Scientist: The target is a diguanylate cyclase from Erysipelotrichales, with this sequence: MCLITLQDHSKFESDKEKNKQYMEKVMHKIQASLCNGLRIGDIVSRFSVNQFVVLLPTCNYENAVLAIDRVLRKVRYSLNSTNFTIEISMEEVTPKE

The starting binder is a nanobody, numbered sequentially along its chain: QVQLVESVGGLVQPGDSLRLSCAASGPTFSRLSMAWFRQVPGKEREFVSHILRGGSAIYADSVEGRFTISRDSAKRTVYLQMNTLAPEDTAAYYCAAIRGSHYITSPRSPRLSWGQGTLVTVSS

Here is the predicted structure of the unmutated complex.
């Protein structure tokens, strides 16, 4: 299970309104890319204002990262001139942690 | 806290190869993902390559096919083999470590621990 986080690295809260609107636009682009690029049977769920959870039942974590990175490459490129980045992490079930 | 020490870089000619290494100290090398970034003066550090804990590698488009990242858990070391070097590869190269299972291409992330960097110069 992978967590996809859209991270805003802006240092000033004064951009808050425009950042929120732009972030939502990017989140919609991410969702569209995931839905179009992943297989039937893969699960994409909006987890928060800036996060998706993705389950690829046939992939281990590392293969899931490779697949998601490939699917999101164009969106990642569109962010190169912005303060936003896309991070991918694993949601692990950790005993006693 | 992980500490990272990069190998000495070098001055090479276009078409040459160079191998960088980065030794990691600290308790949990096996729990780290490792990455290389580079910085041209006046620009932000840019992603070069990432190797996940299980050994899967991801590359920036500009270096894919020419650079190879690898890791050796016994030596607690990550390597960057740089082949077919060109003048545009001239930069300070930084080793980075990420605890946990994060894949990060942003130099701004607080999850990154950095080495001191090493200069690679490819003269025309």
């Amino acid at each position: 299970m992978c967590l996809i986080t859209l991270q805003d690295h802006s240092k000033f809260e004064s951009d808050k309104e425009k950042n929120k609107q732009y972030m939502e636009k990017v989140m919609h682009k991410i969702q569209a890319s995931l839905c179009n690029g992943l297989r039937i049977g893969d699960i994409v769920s909006r987890f928060s204002v800036n996060q998706f959870v993705v389950l690829l039942p046939t992939c281990n974590y590392e293969n899931a990262v490779l697949a998601i990175d490939r699917v999101l490459r164009k969106v990642r490129y569109s962010l190169n001139s912005t303060n936003f980045t896309i991070e991918i992490s694993m949601e692990e079930v950790t005993p006693k942690e | 806290q992980v500490q990272l020490v990069e190998s000495v870089g070098g001055l090479v000619q276009p078409g040459d190869s160079l191998r960088l290494s980065c030794a990691a100290s600290g308790p949990t090398f096996s729990r780290l993902s490792m990455a290389w970034f580079r910085q041209v003066p006046g620009k932000e550090r840019e992603f070069v390559s990432h190797i996940l804990r299980g050994g899967s590698a991801i590359y920036a488009d500009s270096v894919e096919g020419r650079f190879t990242i690898s890791r050796d858990s016994a030596k607690r070391t990550v390597y960057l083999q740089m082949n077919t070097l060109a003048p545009e590869d001239t930069a300070a190269y930084y080793c980075a470590a990420i605890r946990g299972s994060h894949y990060i291409t942003s130099p701004r992330s607080p999850r990154l621990s950095w080495g001191q960097g090493t200069l690679v110069t490819v003269s025309s």

Colleague: All structures and changes in binding here are computed, not measured.

Scientist: The first round makes p.Ser109Gly in the binder's CDR3, where serine only grazes target Glu87. How is binding affected?

Colleague: Negatively, by prediction, so serine stays. The variant has no reliable placement on the target. So faint a contact hardly explains the loss, though glycine may make the loop too flexible.

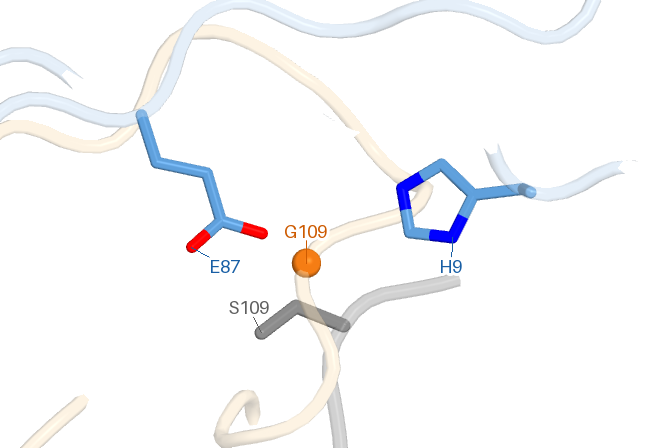
The p.Ser109Gly edit, with the old side chain gray, the new residue orange, and target His9 and Glu87 blue. Only one of the repeated predictions is pictured each time, with dashes for its possible hydrogen bonds; some don't hold up in repeat predictions, and the text doesn't count them.

Scientist: CDR3's Ser101 rests against target Tyr61 and Met90, hydrogen bonding to both through its backbone. Is the binder worse after p.Ser101Thr?

Colleague: No, it is predicted to bind better and becomes the working design. Threonine keeps both bonds and the Met90 packing, but not the Tyr61 packing. Its branched side chain may favor the extended backbone that pairs with the target's strand.

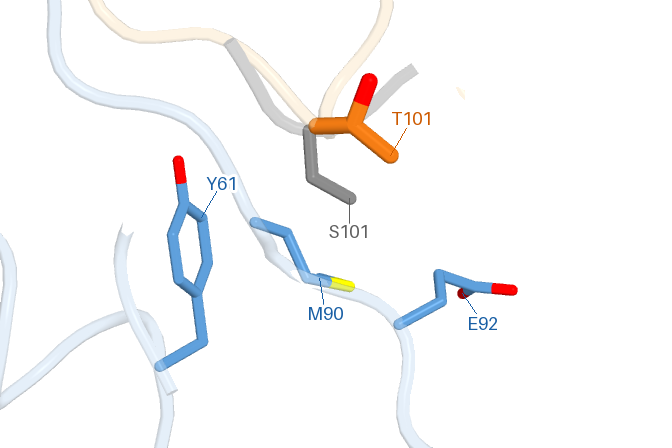
The p.Ser101Thr edit beside target Tyr61, Met90 and Glu92.

Scientist: Next, p.Thr101Phe replaces that threonine, while p.Leu52Arg replaces a CDR2 leucine lying against target Glu62 and Val65. Gain, loss or neutral?

Colleague: A large predicted loss, and neither edit is kept. No dependable complex emerges. Either longer side chain could crowd the interface, but their effects can't be separated.

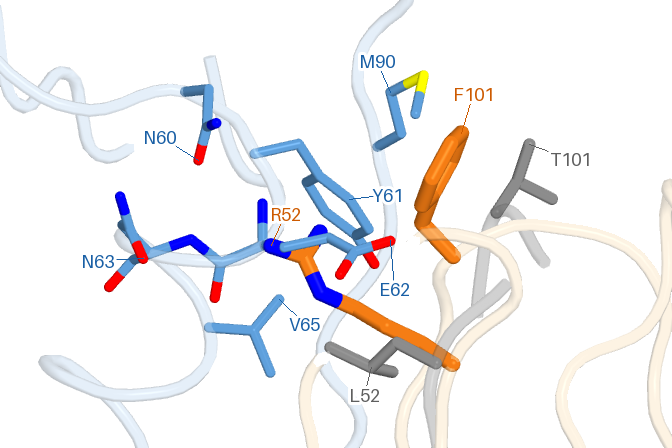
The p.Leu52Arg and p.Thr101Phe edits laid onto the earlier design's pose, near target Tyr61, Glu62, Val65 and Met90.

Scientist: What do p.Leu52Phe, p.Ser56Tyr and p.His102Tyr do to binding? Besides that same leucine, they replace CDR2's Ser56, which hydrogen bonds to target Glu62, and CDR3's His102, which leans on target Ser89.

Colleague: They are predicted to weaken it greatly, so all are dropped. The new contacts are uncertain. Aromatic rings may be too bulky where CDR2 meets the target's helix.

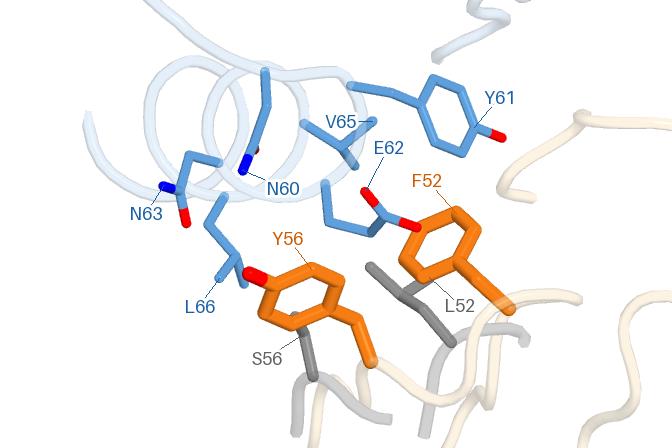
The p.Ser56Tyr and p.Leu52Phe edits near target Glu62, Val65 and Leu66.

Scientist: CDR2's Gly55 brushes target Glu62. In CDR3, Ser106 touches target Thr85, while Tyr103 contacts target Val65, Asp69 and Ile88, hydrogen bonding to Asp69 and pairing backbones with Ile88. Is binding worse with p.Gly55Leu, p.Tyr103Asn and p.Ser106Lys?

Colleague: Yes, far worse in the prediction, and the working design stands. Without a trustworthy structure, I can only suggest that asparagine is too short to replace the ring's packing, or that leucine or lysine fits poorly where a small residue sat.

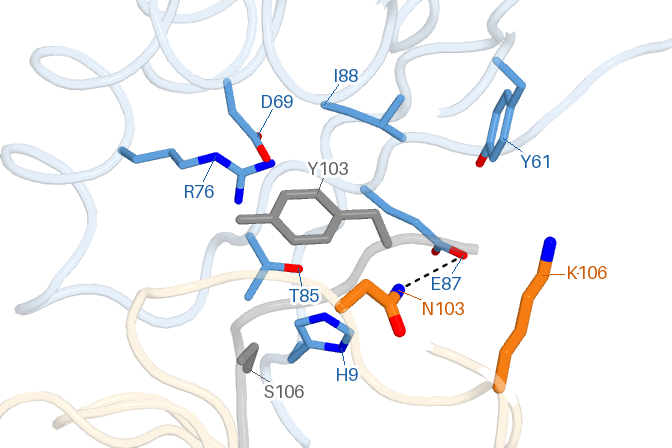
The p.Tyr103Asn and p.Ser106Lys edits with target Asp69, Thr85 and Ile88.

Scientist: How would you label p.Ser56Ala with the CDR3 edits p.Gly100Ser and p.Thr105Tyr? Binder Ser56 bonds to target Glu62 through both backbone and side chain, Gly100 skims target Tyr61, and Thr105 hydrogen bonds to target Arg76.

Colleague: A predicted gain, and all three carry forward. Ala56 loses the side-chain bond, keeps the backbone one and adds packing on target Leu66. Ser100 remains marginal. Tyr105 lies against target Arg76, Thr85 and Ile86 and bonds to Ile86's backbone, while binder Tyr103 gains a bond to Arg76. Broader packing plausibly helps, though no single edit can take the credit.

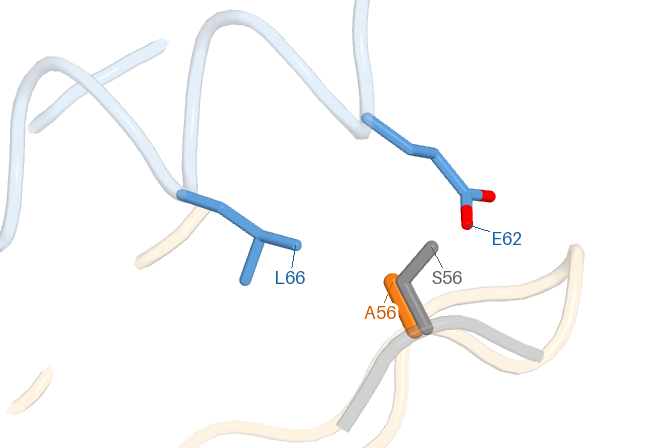
The p.Ser56Ala edit beside target Glu62 and Leu66.

Scientist: Now p.Tyr105Gln replaces that new tyrosine, along with p.Ile104Phe and p.Ser106Asp. CDR3's Ile104 presses on target Glu87, and Ser106 bonds to target His9 and touches Thr85. How does binding respond?

Colleague: It is expected to fall sharply, so none is kept. Phe104 still meets Glu87. Gln105 bonds to target Asp69 and touches Arg76 but gives up Thr85 and Ile86, and Asp106 loses the His9 bond. Reduced packing and a negative charge near Glu87 may both cost something.

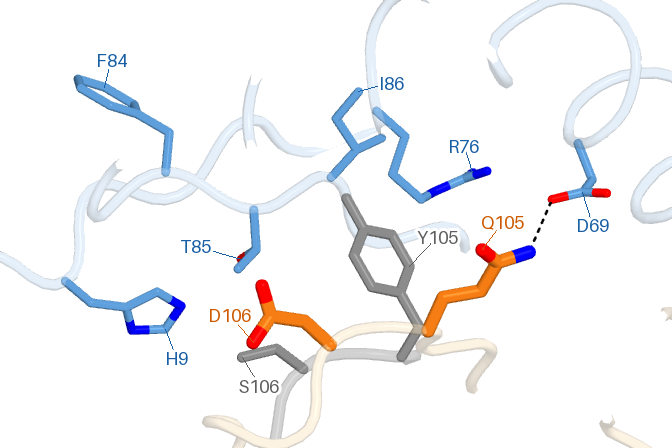
The p.Tyr105Gln and p.Ser106Asp edits with target His9, Asp69, Arg76, Thr85 and Ile86.

Scientist: Do p.Gly55Glu and p.Thr101Asp make a worse binder than the working design? Its Gly55 sits at the edge of target Glu62, and Thr101 bonds to target Tyr61 and Met90.

Colleague: Yes, predicted binding is much worse, and both are discarded. The variant finds no convincing position. Glu62 could repel the new glutamate, and aspartate generally suits strand pairing less well than threonine.

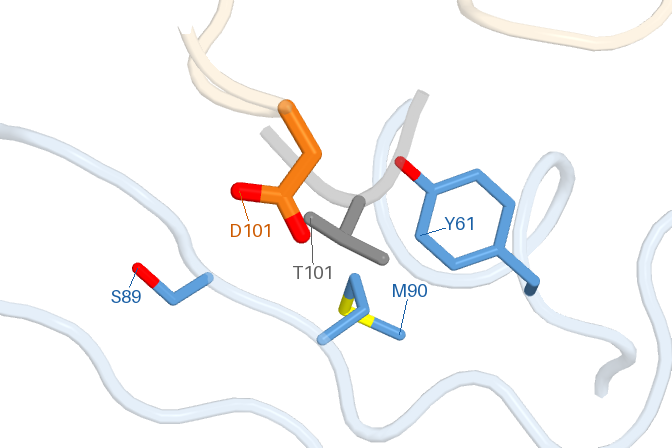
The p.Thr101Asp edit near target Tyr61, Ser89 and Met90.

Scientist: CDR2's Gly54 makes a backbone hydrogen bond to target Glu62, and CDR3's Arg111 just reaches target Glu87. Is p.Gly54Leu with p.Arg111Thr a gain, a loss or neutral?

Colleague: A large computed loss, so neither stays. Leu54 keeps the bond and adds packing on Glu62, while Thr111 has no lasting target contact. Binder Glu64 even gains a salt bridge to target Arg73, so the contacts don't explain this. The turn may need glycine, or the positive charge near Glu87 may matter.

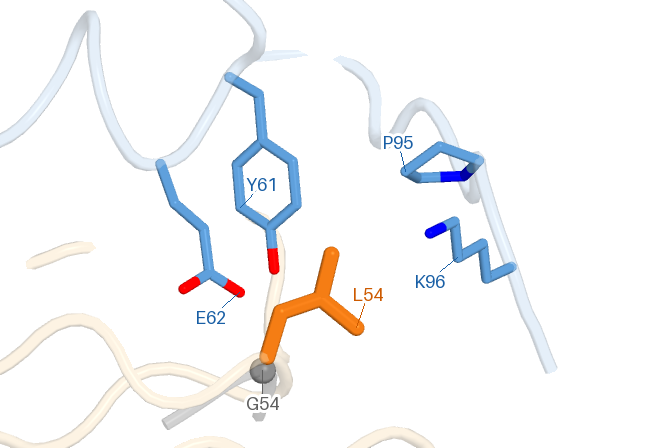
The p.Gly54Leu edit with target Tyr61, Glu62, Pro95 and Lys96.

Scientist: How is binding affected by p.Ser100Lys, p.Tyr105Leu and p.Ser109Gly, all in CDR3? Ser100 lightly touches target Tyr61, Ser109 grazes target His9 and Glu87, and Tyr105 covers target Arg76, Thr85 and Ile86.

Colleague: Very negatively, the prediction says, and the working design is unchanged. The modelled complex is too uncertain to read. Leucine lacks tyrosine's flat ring and hydroxyl, which may matter, and p.Ser109Gly is already unfavorable alone in the starting design.

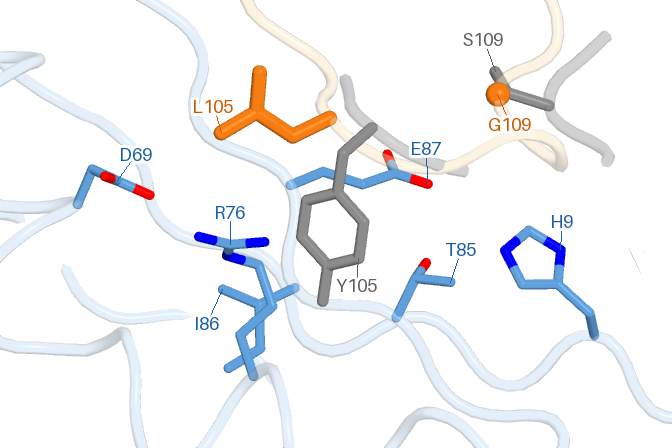
The p.Tyr105Leu and p.Ser109Gly edits with target His9, Arg76, Thr85, Ile86 and Glu87.

Scientist: Is the binder worse after p.Ile104Ser alone, which removes the isoleucine resting on target Glu87?

Colleague: Yes, it is predicted to bind far worse, so isoleucine remains. Serine scarcely reaches target Glu87 and Ile88. Its neighbors suffer too: binder Tyr103 loses its packing on target Asp69 and its bond to Arg76, and binder Tyr105 comes off target Thr85. Isoleucine probably braces this stretch of CDR3 as well as covering the nonpolar part of the glutamate.

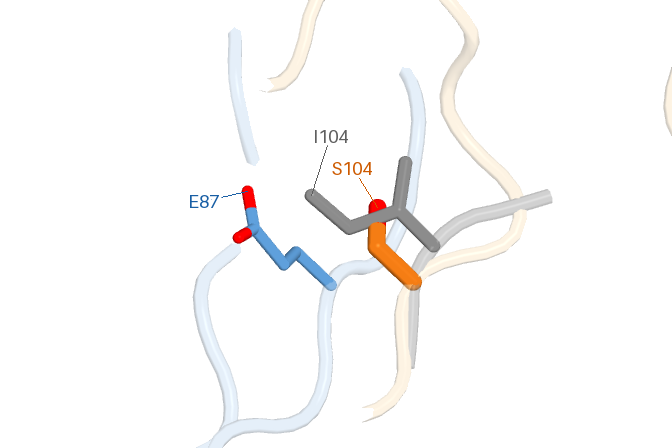
The p.Ile104Ser edit beside target Glu87.

Scientist: This round pairs p.Ser106Asp with p.Ser109Asn. Binder Ser106 bonds to target His9 and rests on Thr85, while binder Ser109 skims target His9 and Glu87. Gain, loss or neutral?

Colleague: A large predicted loss, so both serines stay. No reliable structure shows why. Both variants carrying Asp106 fare badly, perhaps through repulsion from Glu87, but neither isolates that edit.

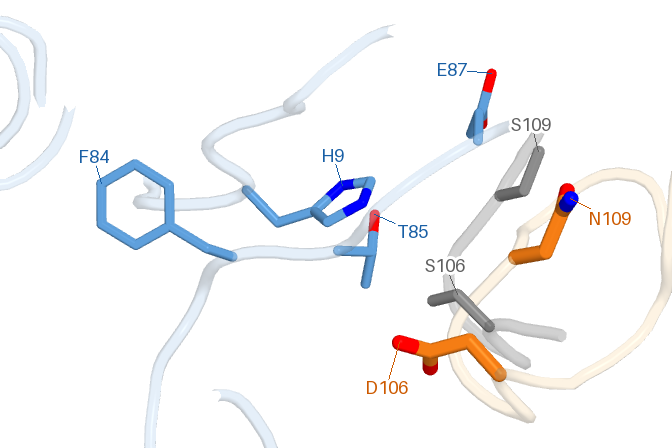
The p.Ser106Asp and p.Ser109Asn edits near target His9, Phe84, Thr85 and Glu87.

Scientist: CDR2's Ile58 lies on target Leu66 and Asp69. CDR3's Tyr103 contacts target Val65, Asp69 and Ile88, with side-chain bonds to Asp69 and Arg76. How do p.Ile58Leu and p.Tyr103Gln affect binding?

Colleague: Positively, by prediction, and both join the working design. Leu58 keeps the old contacts and also reaches Val65. Gln103 retains the packing on Val65 and Ile88 and the backbone pairing with Ile88, but loses both side-chain bonds. Elsewhere, binder Gly55 gains a backbone bond to target Glu62, framework Glu64 forms a salt bridge with target Arg70, and binder Tyr105 gives up its Thr85 packing and Ile86 bond. The binder may settle better against the helix, though either edit could be responsible.

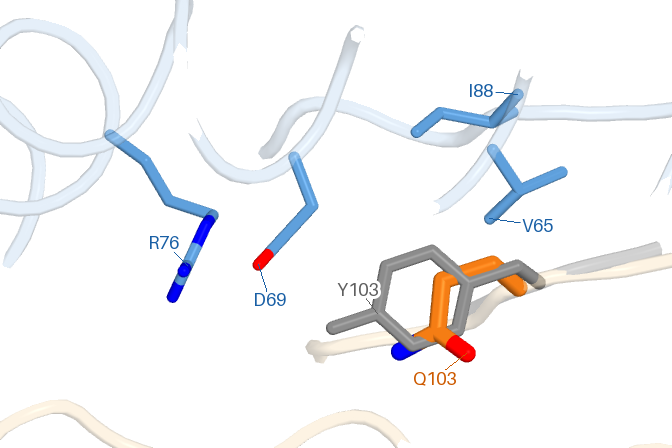
The p.Tyr103Gln edit with target Val65, Asp69, Arg76 and Ile88.

Scientist: Is binding worse after p.Tyr59Trp and p.Ile104Tyr? CDR2's Tyr59 only brushes target Arg73, and binder Ile104 still sits against target Glu87.

Colleague: Yes, it is expected to be much worse, and both are dropped. The variant's placement is unclear. Phenylalanine, serine and tyrosine at 104 all appear in losing variants, which suggests that isoleucine's branched shape matters, though the bulky tryptophan could also contribute.

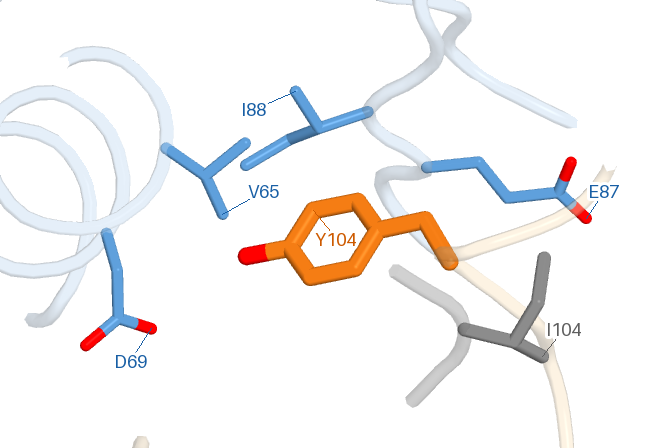
The p.Ile104Tyr edit laid onto the earlier design's pose, with target Val65, Asp69, Glu87 and Ile88.

Scientist: How would you label p.Leu52Tyr, p.Gly54Arg and p.Tyr105Ile? Binder Leu52 touches target Glu62 and Val65, Gly54 bonds to Glu62 through its backbone, and Tyr105 now bonds to target Asp69 and leans on Arg76.

Colleague: A large computed loss, so none carries forward. There is no credible pose to inspect. Arginine might seem a match for Glu62, but two larger residues may crowd CDR2, and isoleucine cannot supply tyrosine's side-chain hydrogen bond.

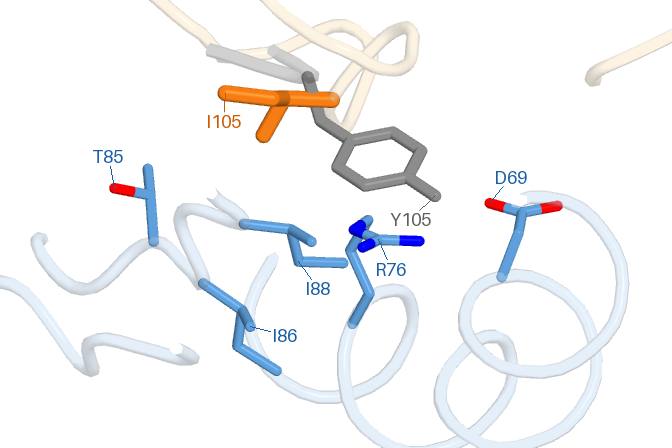
The p.Tyr105Ile edit near target Asp69, Arg76, Thr85 and Ile86.

Scientist: What happens to binding with p.His102Ser, p.Tyr105Glu and p.Arg111Lys? Along with that same tyrosine, they replace binder His102, resting on target Ser89, and Arg111, now in a salt bridge with target Glu87.

Colleague: It is predicted to drop steeply, and the working design stands. The contacts can't be assigned with confidence. Glutamate could attract target Arg76 but also be repelled by Asp69, serine offers less surface than histidine, and lysine keeps the charge with less reach. Any of these may contribute.

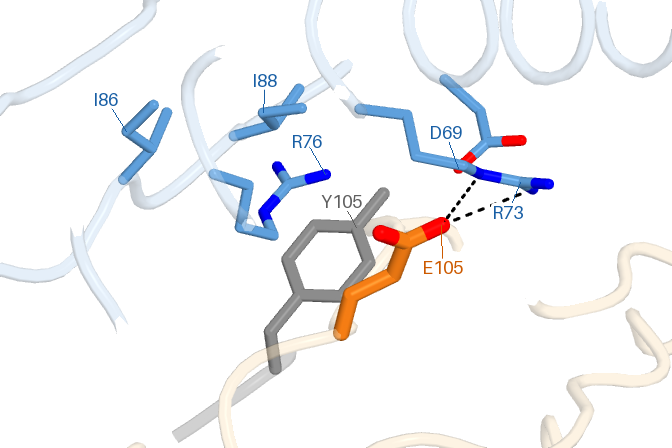
The p.Tyr105Glu edit with target Asp69, Arg73 and Arg76.

Scientist: Which design is best overall?

Colleague: The one carrying p.Ser56Ala, p.Ile58Leu, p.Gly100Ser, p.Ser101Thr, p.Tyr103Gln and p.Thr105Tyr. It is predicted to bind far better than the start, with a confidently modelled interface: QVQLVESVGGLVQPGDSLRLSCAASGPTFSRLSMAWFRQVPGKEREFVSHILRGGAALYADSVEGRFTISRDSAKRTVYLQMNTLAPEDTAAYYCAAIRSTHQIYSPRSPRLSWGQGTLVTVSS

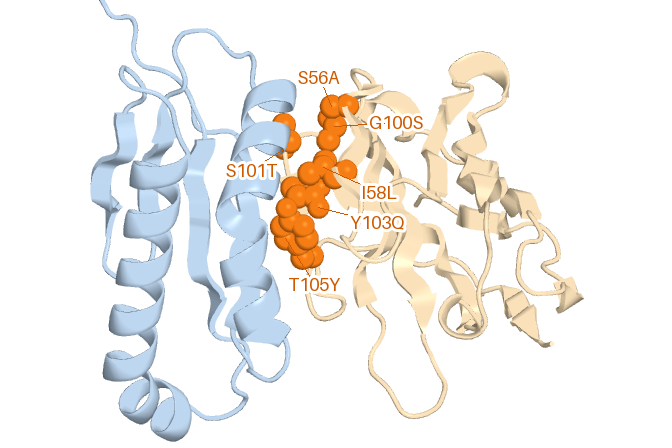
The whole final complex, with the target pale blue, the binder pale orange and side chains that differ from the start as orange spheres.

Scientist: What does this target want from a binder?

Colleague: The predictions favor a CDR3 that pairs with the target's strand, through backbone bonds from binder 101 to target Met90 and from binder 103 to target Ile88. The clearest evidence, from single edits, favors branched threonine at 101 and isoleucine at 104 over serine, and serine over glycine at 109. Position 103 accepts glutamine or tyrosine, both long enough to reach target Val65, and tyrosine is preferred at 105, against target Arg76.

Along the helix, they favor a compact CDR2: glycines at 54 and 55 and alanine at 56 offer their backbones to target Glu62, while leucines at 52 and 58 cover target Val65 and Leu66 between them. Around the edge, binder Asp61 and Glu64 meet target Arg73, Glu64 also meets Arg70, and binder Arg111 pairs with target Glu87.

They disfavor bulky replacements at 52 and 54 to 56, new acidic residues near the target's own, and losing the ring at 105. Those warnings come from combined edits, so they are less certain for any one position.